# Nanobody variants against bleomycin resistance protein

The target is bleomycin resistance protein: MSDIRIASIAPILPSHNLRRSMDYYHLLGFSCTPYQDGDGYAFLTRDGLEIHLRKAPDLIERHNPCGVYFYLDSGTTATLEAEFRAAGVEILSPLEPREWKMNEFMVSDPDGNLLRFGEKLA

The starting nanobody, numbered sequentially along its chain: EVQLVESGGGLVQPGGSLRLSCAASGFLFKFFGMSWVRQAPGKGLEWVADINYDGSRKYYVDSVKGRFTISRDNAKKSLYLQMNSLRAEDTAVYYCARLVNIGGDKPEILHRGQGTLVTVSS

The predicted pose of the binder on its target:
């Protein structure tokens, strides 16, 4: 048995333009902190969770395979979807039960990173 | 409600020019890349051109390079395709489209309009 325990993770997502990306993630309720001038790296936080953005100057949006799945507490996902709609964020796949036993919705960021938000079905 | 409305199609002789327009609404247009796709009679959809969010990067299918120019105006939420030196093989319905990679091997059309017909004929 190992005495070492991984305490947390922070996904690192590619971004062609960090200022544009931070503006978009602000609409998703993230607090955004650029590293130094913000040209190469940024830190995004919400609800005690952290993700990072790294500059990817050659990124083509429609070819980006990256994404993140965000797990929500039971009964809260519909509220988050409504929050995003009120901020003008397009919901690409609306909240509904899926065959893999999640109730989830999906949005895209400006670089084609797919962001799924879901809760387990009871 | 997302809407993409194409216009500017018509009948033109070989060697002529047309300028297609697309009015976008219902999503944060300035954050996303856009595409033109076309469908010739009896054929499948063909990707024609891409433009990134600020117009700084443009890509074309080989058959239209040097003849077509994609552009956008984010203040007007509009996408354009300038088509010069038109040929009979350019005859198609042209669609303004937003493409995303949702986990498959290739991009999918997230949104497109009803299209505008371009006929190149003597």
């Amino acid at each position: 048995m190992s005495d070492i325990r991984i305490a947390s993770i922070a996904p690192i997502l590619p971004s062609h333009n960090l200022r544009r990306s931070m503006d978009y993630y602000h609409l998703l309720g993230f607090s955004c902190t650029p590293y130094q001038d913000g040209d190469g790296y940024a830190f995004l936080t919400r609800d005690g969770l952290e993700i990072h953005l790294r500059k990817a100057p050659d990124l083509i949006e429609r070819h980006n395979p990256c994404g993140v799945y965000f797990y929500l507490d039971s009964g809260t996902t519909a509220t988050l979807e409504a929050e995003f709609r009120a901020a003008g964020v397009e919901i690409l796949s609306p909240l509904e039960p899926r065959e893999w036993k999640m109730n989830e919705f999906m949005v895209s960021d400006p670089d084609g990173n797919l962001l799924r938000f879901g809760e387990k079905l009871a | 409600e997302v809407q993409l409305v194409e216009s500017g199609g018509g009948l033109v002789q070989p060697g002529g020019s047309l300028r297609l327009s697309c009015a976008a609404s219902g999503f944060l247009f300035k954050f996303f890349g856009m595409s033109w796709v076309r469908q010739a009679p009896g054929k499948g959809l063909e990707w024609v051109a891409d433009i990134n969010y600020d117009g700084s990067r443009k890509y074309y299918v080989d058959s239209v390079k040097g003849r077509f120019t994609i552009s956008r105006d984010n203040a007007k939420k509009s996408l354009y395709l300038q088509m010069n030196s038109l040929r009979a093989e350019d005859t198609a319905v042209y669609y303004c489209a937003r493409l995303v990679n949702i986990g498959g091997d290739k991009p999918e059309i997230l949104h497109r309009g009803q299209g505008t017909l371009v006929t190149v004929s003597s």

All structures and effects here come from comparing computer predictions, and none is measured.

## F32D

Q: The binder's F32, in CDR1, rests against the target's Y24, D109 and P110. What happens when it becomes aspartate?

A: Computed binding goes down sharply, and the starting design remains the parent. No reliable complex is predicted. Aspartate probably fails because it removes a ring from a largely nonpolar patch and brings negative charge near the target's D109.

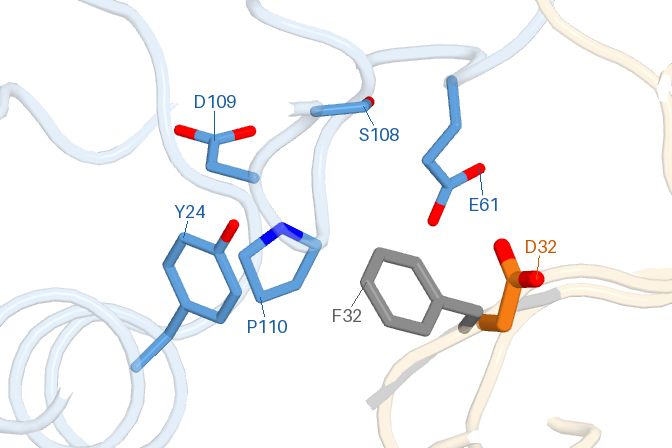
F32D with target residues Y24, D109 and P110, showing the old side chain in gray, the new one in orange and the target's residues in blue. Dashes in these pictures mark polar contacts in a single prediction; the description keeps to bonds found in a majority of the models.

## F31Y

Q: Next door, the binder's F31 touches the target's R20, D23, Y24 and P110. What does tyrosine do here?

A: It is predicted to strengthen binding, and this design becomes the parent. Y31 keeps the target's R20, Y24 and P110 and trades D23 for L27, while the binder's L28 loses touch with target Y24. The ring apparently preserves the packing, but no hydrogen bond from the added hydroxyl explains the gain.

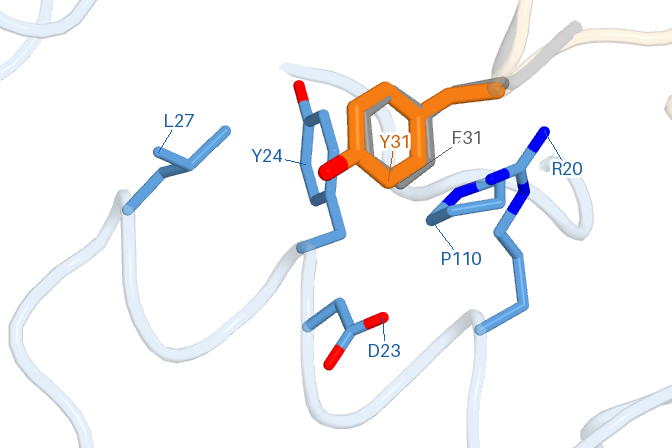
F31Y among target residues R20, D23, Y24, L27 and P110.

## G33R

Q: The binder's G33, in CDR1, makes a backbone hydrogen bond to the target's E61. How does arginine fare in its place?

A: The design is expected to be a much weaker binder and is dropped. It cannot be placed on the target with confidence. Although arginine complements glutamate in charge, there is probably too little room for so long a side chain.

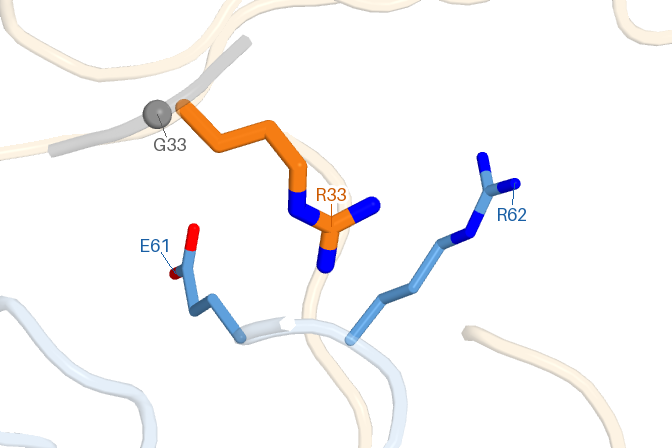
G33R beside target residues E61 and R62.

## K30S

Q: K30, in the binder's CDR1, holds its positive charge near the target's likewise positive R20. What follows from a change to serine?

A: Computed binding stays about level, so the parent is kept. S30 makes a backbone hydrogen bond to the target's R20, and the binder's L28 regains contact with target Y24. The repulsion may cost little because a flexible lysine can turn toward water.

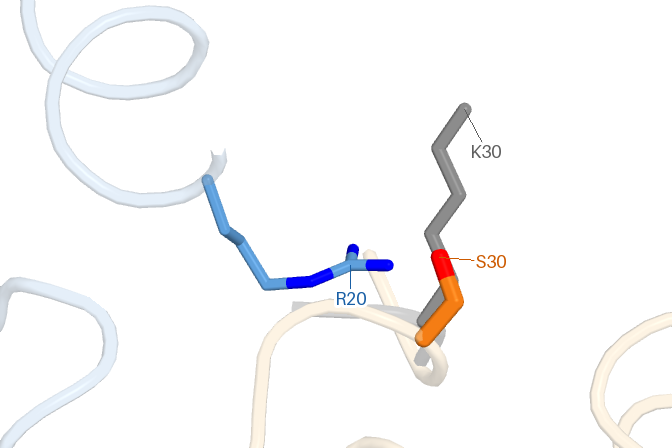
K30S next to the target's R20.

## H111Y

Q: In CDR3, the binder's H111 lies against the target's E90 and hydrogen-bonds to it. What if it is tyrosine?

A: This is a poorer predicted binder, and histidine stays. Y111 both touches and hydrogen-bonds to the same glutamate, so the contacts do not explain the loss.

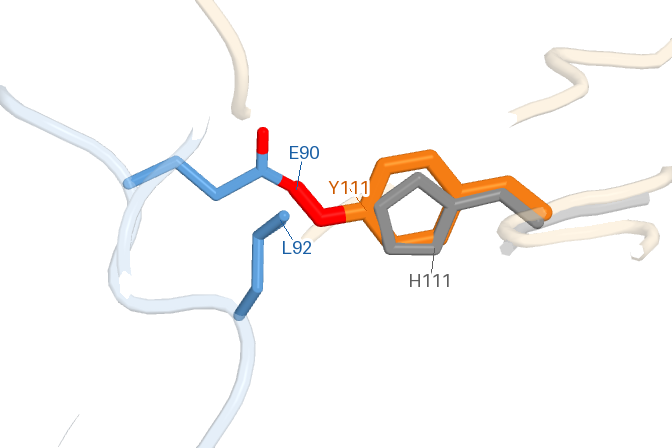
H111Y with target residues E90 and L92.

## G33S

Q: The binder's G33 meets the target's E61 through a backbone hydrogen bond alone. What is the effect of serine?

A: Computed binding goes up, and G33S joins F31Y in the parent. S33 retains the backbone bond, while its side chain settles against the target's E61 and hydrogen-bonds to it too. Serine seems small enough to fit where arginine does not, and its hydroxyl suits a carboxylate.

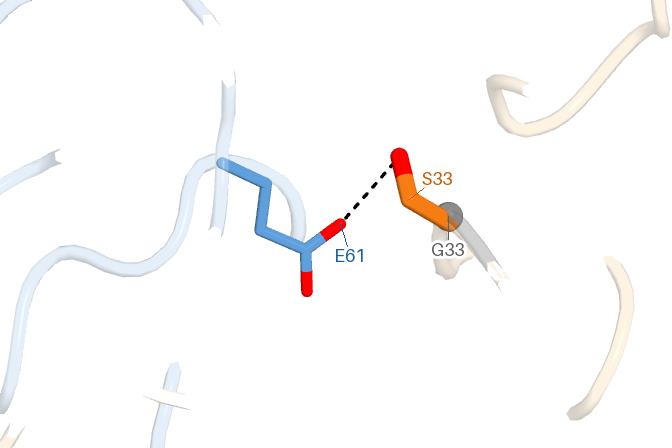
G33S beside the target's E61.

## Y31H

Q: In this parent, the binder's Y31 sits against the target's R20, Y24 and P110. How does histidine compare?

A: The mutation is predicted to weaken binding greatly and is not kept. The model finds no dependable bound arrangement. Histidine is aromatic, but its smaller, more polar ring probably covers this patch less well than tyrosine or phenylalanine.

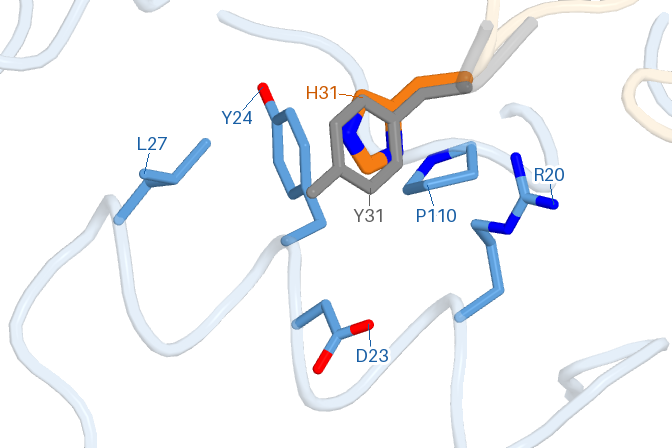
Y31H among target residues R20, Y24, L27 and P110.

## L28N and N101K

Q: The binder's L28, in CDR1, touches the target's G88. Its N101, in CDR3, contacts the target's H63 and N64 and hydrogen-bonds to the H63 backbone. What do asparagine at 28 and lysine at 101 do together?

A: They give a far poorer predicted binder, and both are discarded. There is no trustworthy complex to inspect. Lost nonpolar contact at 28 or a long, charged side chain near the target's R62 could be responsible, but the effects cannot be separated.

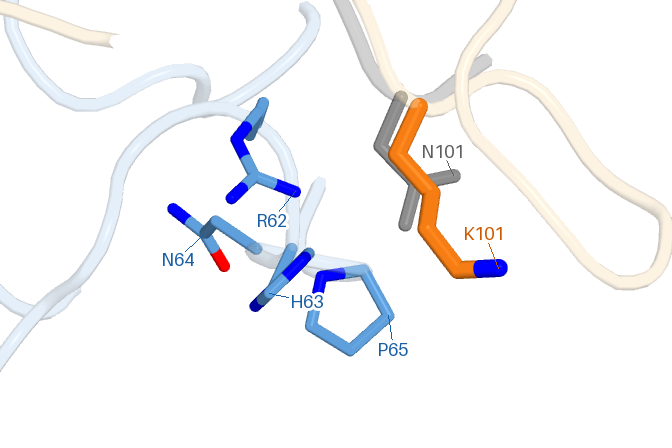
N101K by target residues R62, H63, N64 and P65.

## N101D

Q: The binder's N101 lies along the target's loop at H63 and N64, bonded to the H63 backbone. What happens with aspartate, which has nearly the same shape?

A: Computed binding goes down, so asparagine is retained. D101 still touches the target's H63 and N64, but the hydrogen bond is gone. A likely reason is that aspartate cannot donate a hydrogen bond as an amide can, and its charge is costly to shield from water.

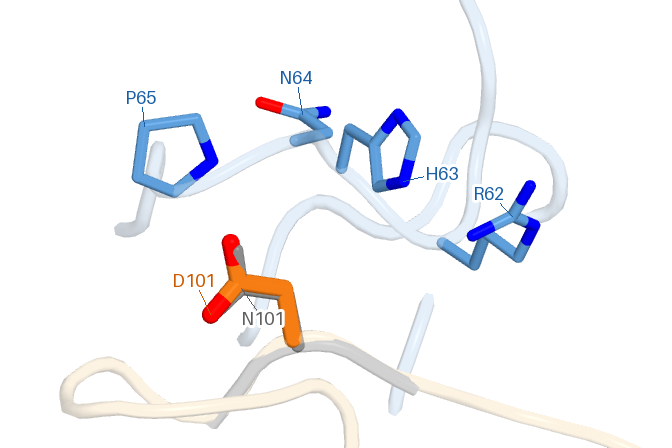
N101D against the target loop from R62 to P65.

## R57M and P107W

Q: The binder's R57, in CDR2, contacts the target's H16 and D58, with hydrogen bonds to H16 and the P57 backbone and a salt bridge to D58. The binder's P107, in CDR3, leans on the target's R62 and H63. What comes of methionine at 57 with tryptophan at 107?

A: Predicted binding hardly changes, and neither mutation is carried forward. M57 keeps only packing against the target's H16, and W107 touches only its R62. The lost contacts may matter little, although the mutations could also offset each other.

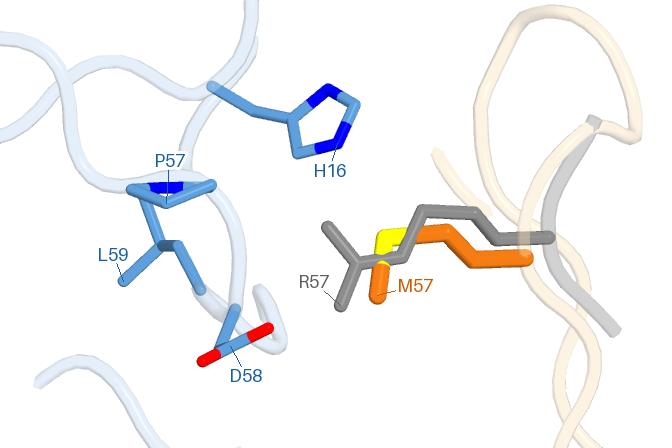
R57M with target residues H16, P57 and D58.

## R57K

Q: What if the binder's R57, which reaches the target's H16, P57 and D58, becomes lysine?

A: The design is expected to bind about as well as the parent, which stays. K57 retains just the salt bridge to the target's D58, suggesting that arginine's hydrogen bonds are dispensable. The binder's N101 also loses its bond to the target's H63 backbone, so that bond alone may not explain the preference for asparagine.

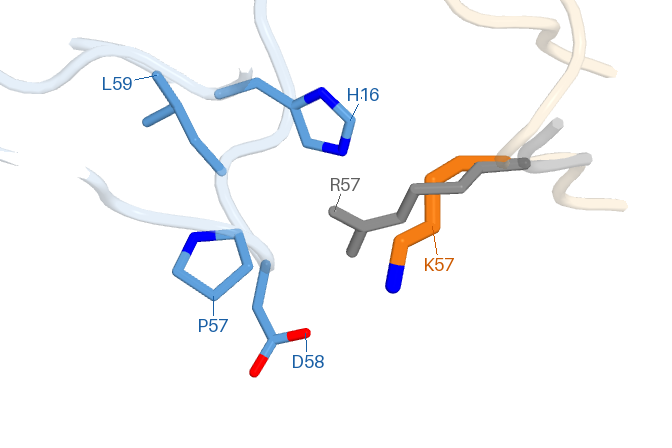
R57K near target residues H16, P57 and D58.

## R57L

Q: Leucine has neither the charge nor the donors that the binder's R57 offers the target's H16, P57 and D58. How does it do there?

A: Computed binding is again about the same, and the parent is unchanged. L57 simply rests on the target's H16. Since charged and nonpolar side chains fare alike, the polar contacts here probably gain little over contact with water.

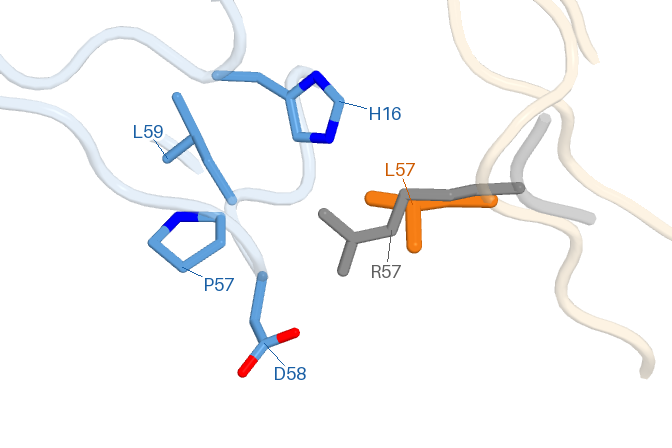
R57L alongside target residues H16, P57 and D58.

## Y31R

Q: The ring of the binder's Y31 meets the target's R20, Y24 and P110. What does arginine do in its place?

A: A much weaker binder is expected, so tyrosine stays. The prediction settles on no convincing complex. Arginine removes the ring and brings positive charge toward the target's R20. Together with histidine, it suggests that this site prefers a large, uncharged aromatic group.

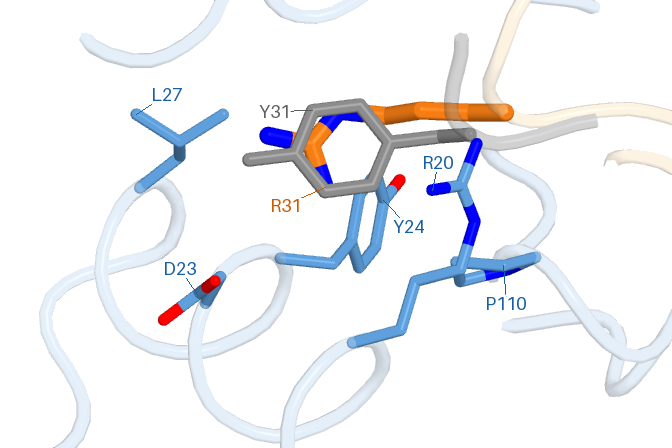
Y31R among target residues R20, D23, Y24 and P110.

## N101Y

Q: The binder's N101 touches the target's H63 and N64 and bonds to the H63 backbone. What is the result of tyrosine here?

A: It is predicted to weaken binding and is set aside. Y101 spreads across the target's H63, N64 and P65 but makes no hydrogen bond. Wider contact apparently does not replace the fit of a small, neutral amide against this loop.

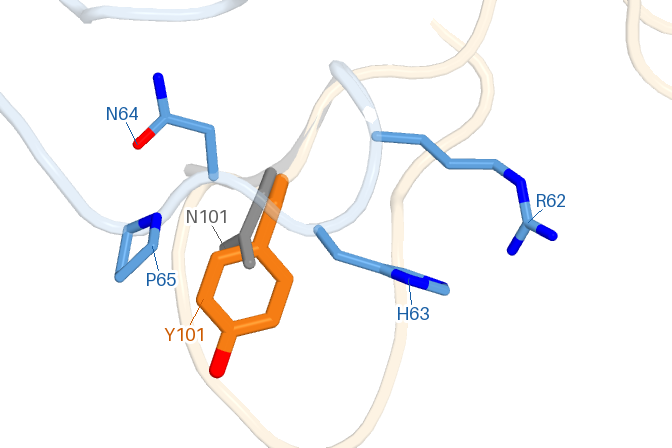
N101Y with target residues H63, N64 and P65.

## Y31F and N101V

Q: The binder's Y31 contacts the target's R20, Y24 and P110, and its N101 engages the target's H63 and N64. What if 31 returns to phenylalanine while 101 becomes valine?

A: The pair makes a poorer predicted binder and is not kept. F31 touches the target's R20, D23, Y24, L27 and P110, with a backbone hydrogen bond to R20, and the binder's L28 regains target Y24. V101 touches the target's H63, N64 and P65 without a hydrogen bond. Either mutation could contribute, as earlier designs favor both tyrosine at 31 and asparagine at 101.

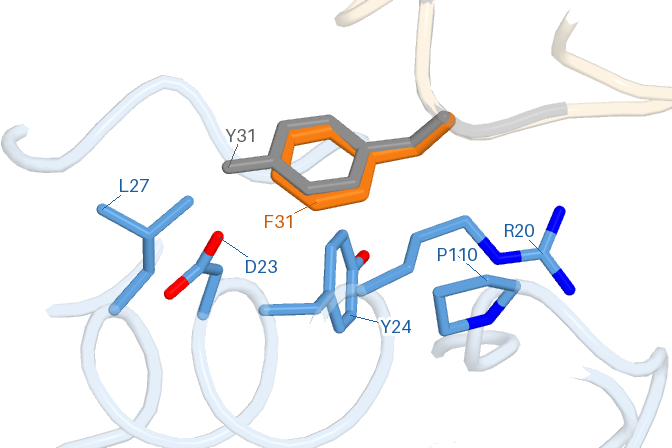
Y31F among target residues R20, D23, Y24, L27 and P110.

## Y53W and V100L

Q: The binder's Y53, in CDR2, lies against the target's N17 and R20 and hydrogen-bonds to N17. Its V100, in CDR3, only grazes the target's R62, L92 and L114. What happens with tryptophan at 53 and leucine at 100?

A: Computed binding goes up greatly, and both mutations enter the parent. W53 stays against the target's N17 and R20 without the hydrogen bond, while L100 makes contact with the target's E61. The larger side chains may fill the interface more closely, but neither is tested alone, so the credit belongs to the pair.

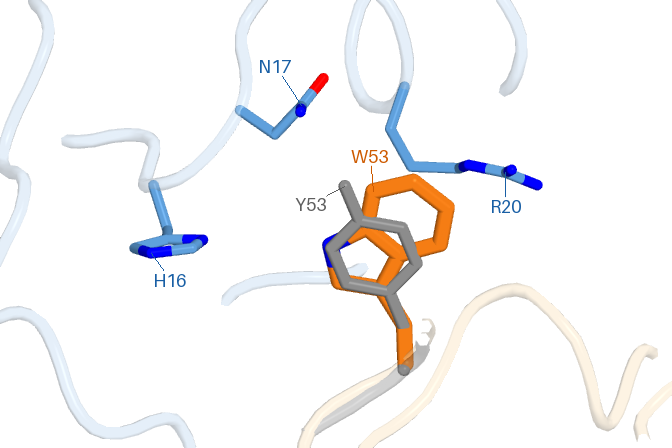
Y53W beside target residues H16, N17 and R20.

## K30V and N101D

Q: The binder's K30 now has no consistent target contact, while its N101 still touches the target's H63 and N64 and bonds to the H63 backbone. What do valine at 30 and aspartate at 101 bring?

A: Together they are predicted to weaken binding sharply, and the parent stands. V30 finds no steady partner, D101 keeps the packing but loses the hydrogen bond, and the binder's P107 parts from the target's H63. N101D probably contributes, being unfavorable alone in an earlier parent, but the contacts do not clearly explain the larger drop.

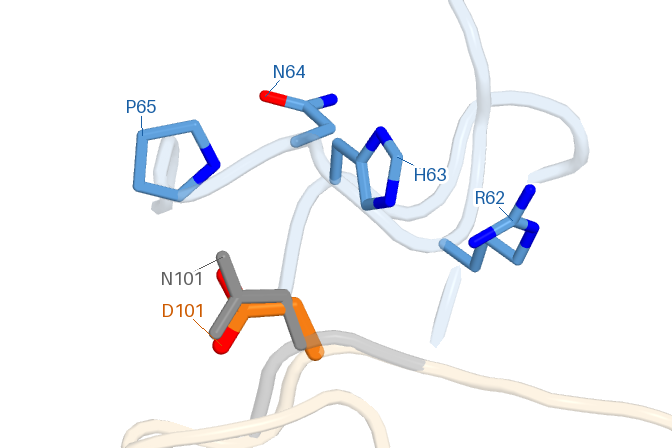
N101D with target residues R62, H63, N64 and P65.

## The design with F31Y, G33S, Y53W and V100L

The best of the series has a confidently modelled interface and is expected to be a much stronger binder than the start.

Its sequence is: EVQLVESGGGLVQPGGSLRLSCAASGFLFKYFSMSWVRQAPGKGLEWVADINWDGSRKYYVDSVKGRFTISRDNAKKSLYLQMNSLRAEDTAVYYCARLLNIGGDKPEILHRGQGTLVTVSS

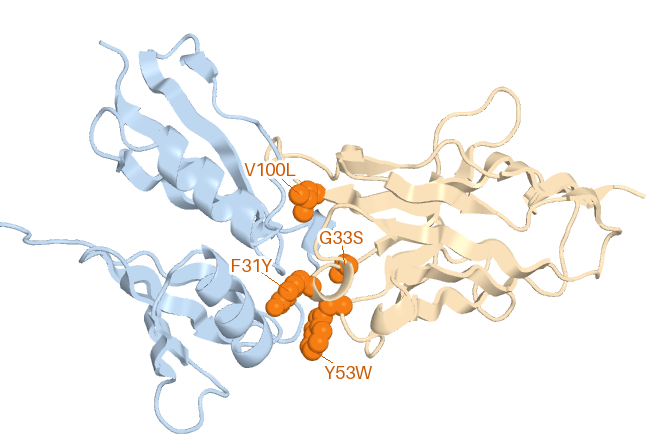
The whole final complex, with the target in pale blue, the binder in pale orange and side chains that differ from the start as orange spheres.

## What this target wants from a binder

The predictions favor aromatic rings at binder positions 31 and 32, over the target's Y24 and P110: tyrosine ahead of phenylalanine at 31, and phenylalanine at 32. Along the target's E61 to N64 loop, they favor small, neutral hydrogen-bond donors, namely serine at 33 and asparagine at 101. Tryptophan at 53 and leucine at 100 are favored as a pair, and histidine is preferred to tyrosine at 111, facing the target's E90.

The modelled interface also includes salt bridges from the binder's D50 to target R62 and from the binder's R98 to target E61 and E90, though no mutation tests them. Binder position 57 tolerates lysine or leucine, and position 30 tolerates serine.

The predictions argue against aspartate at 32, histidine or arginine at 31, arginine at 33, and aspartate or tyrosine at 101. They favor matching each side chain's size and polarity to its patch of the target over simply adding contacts.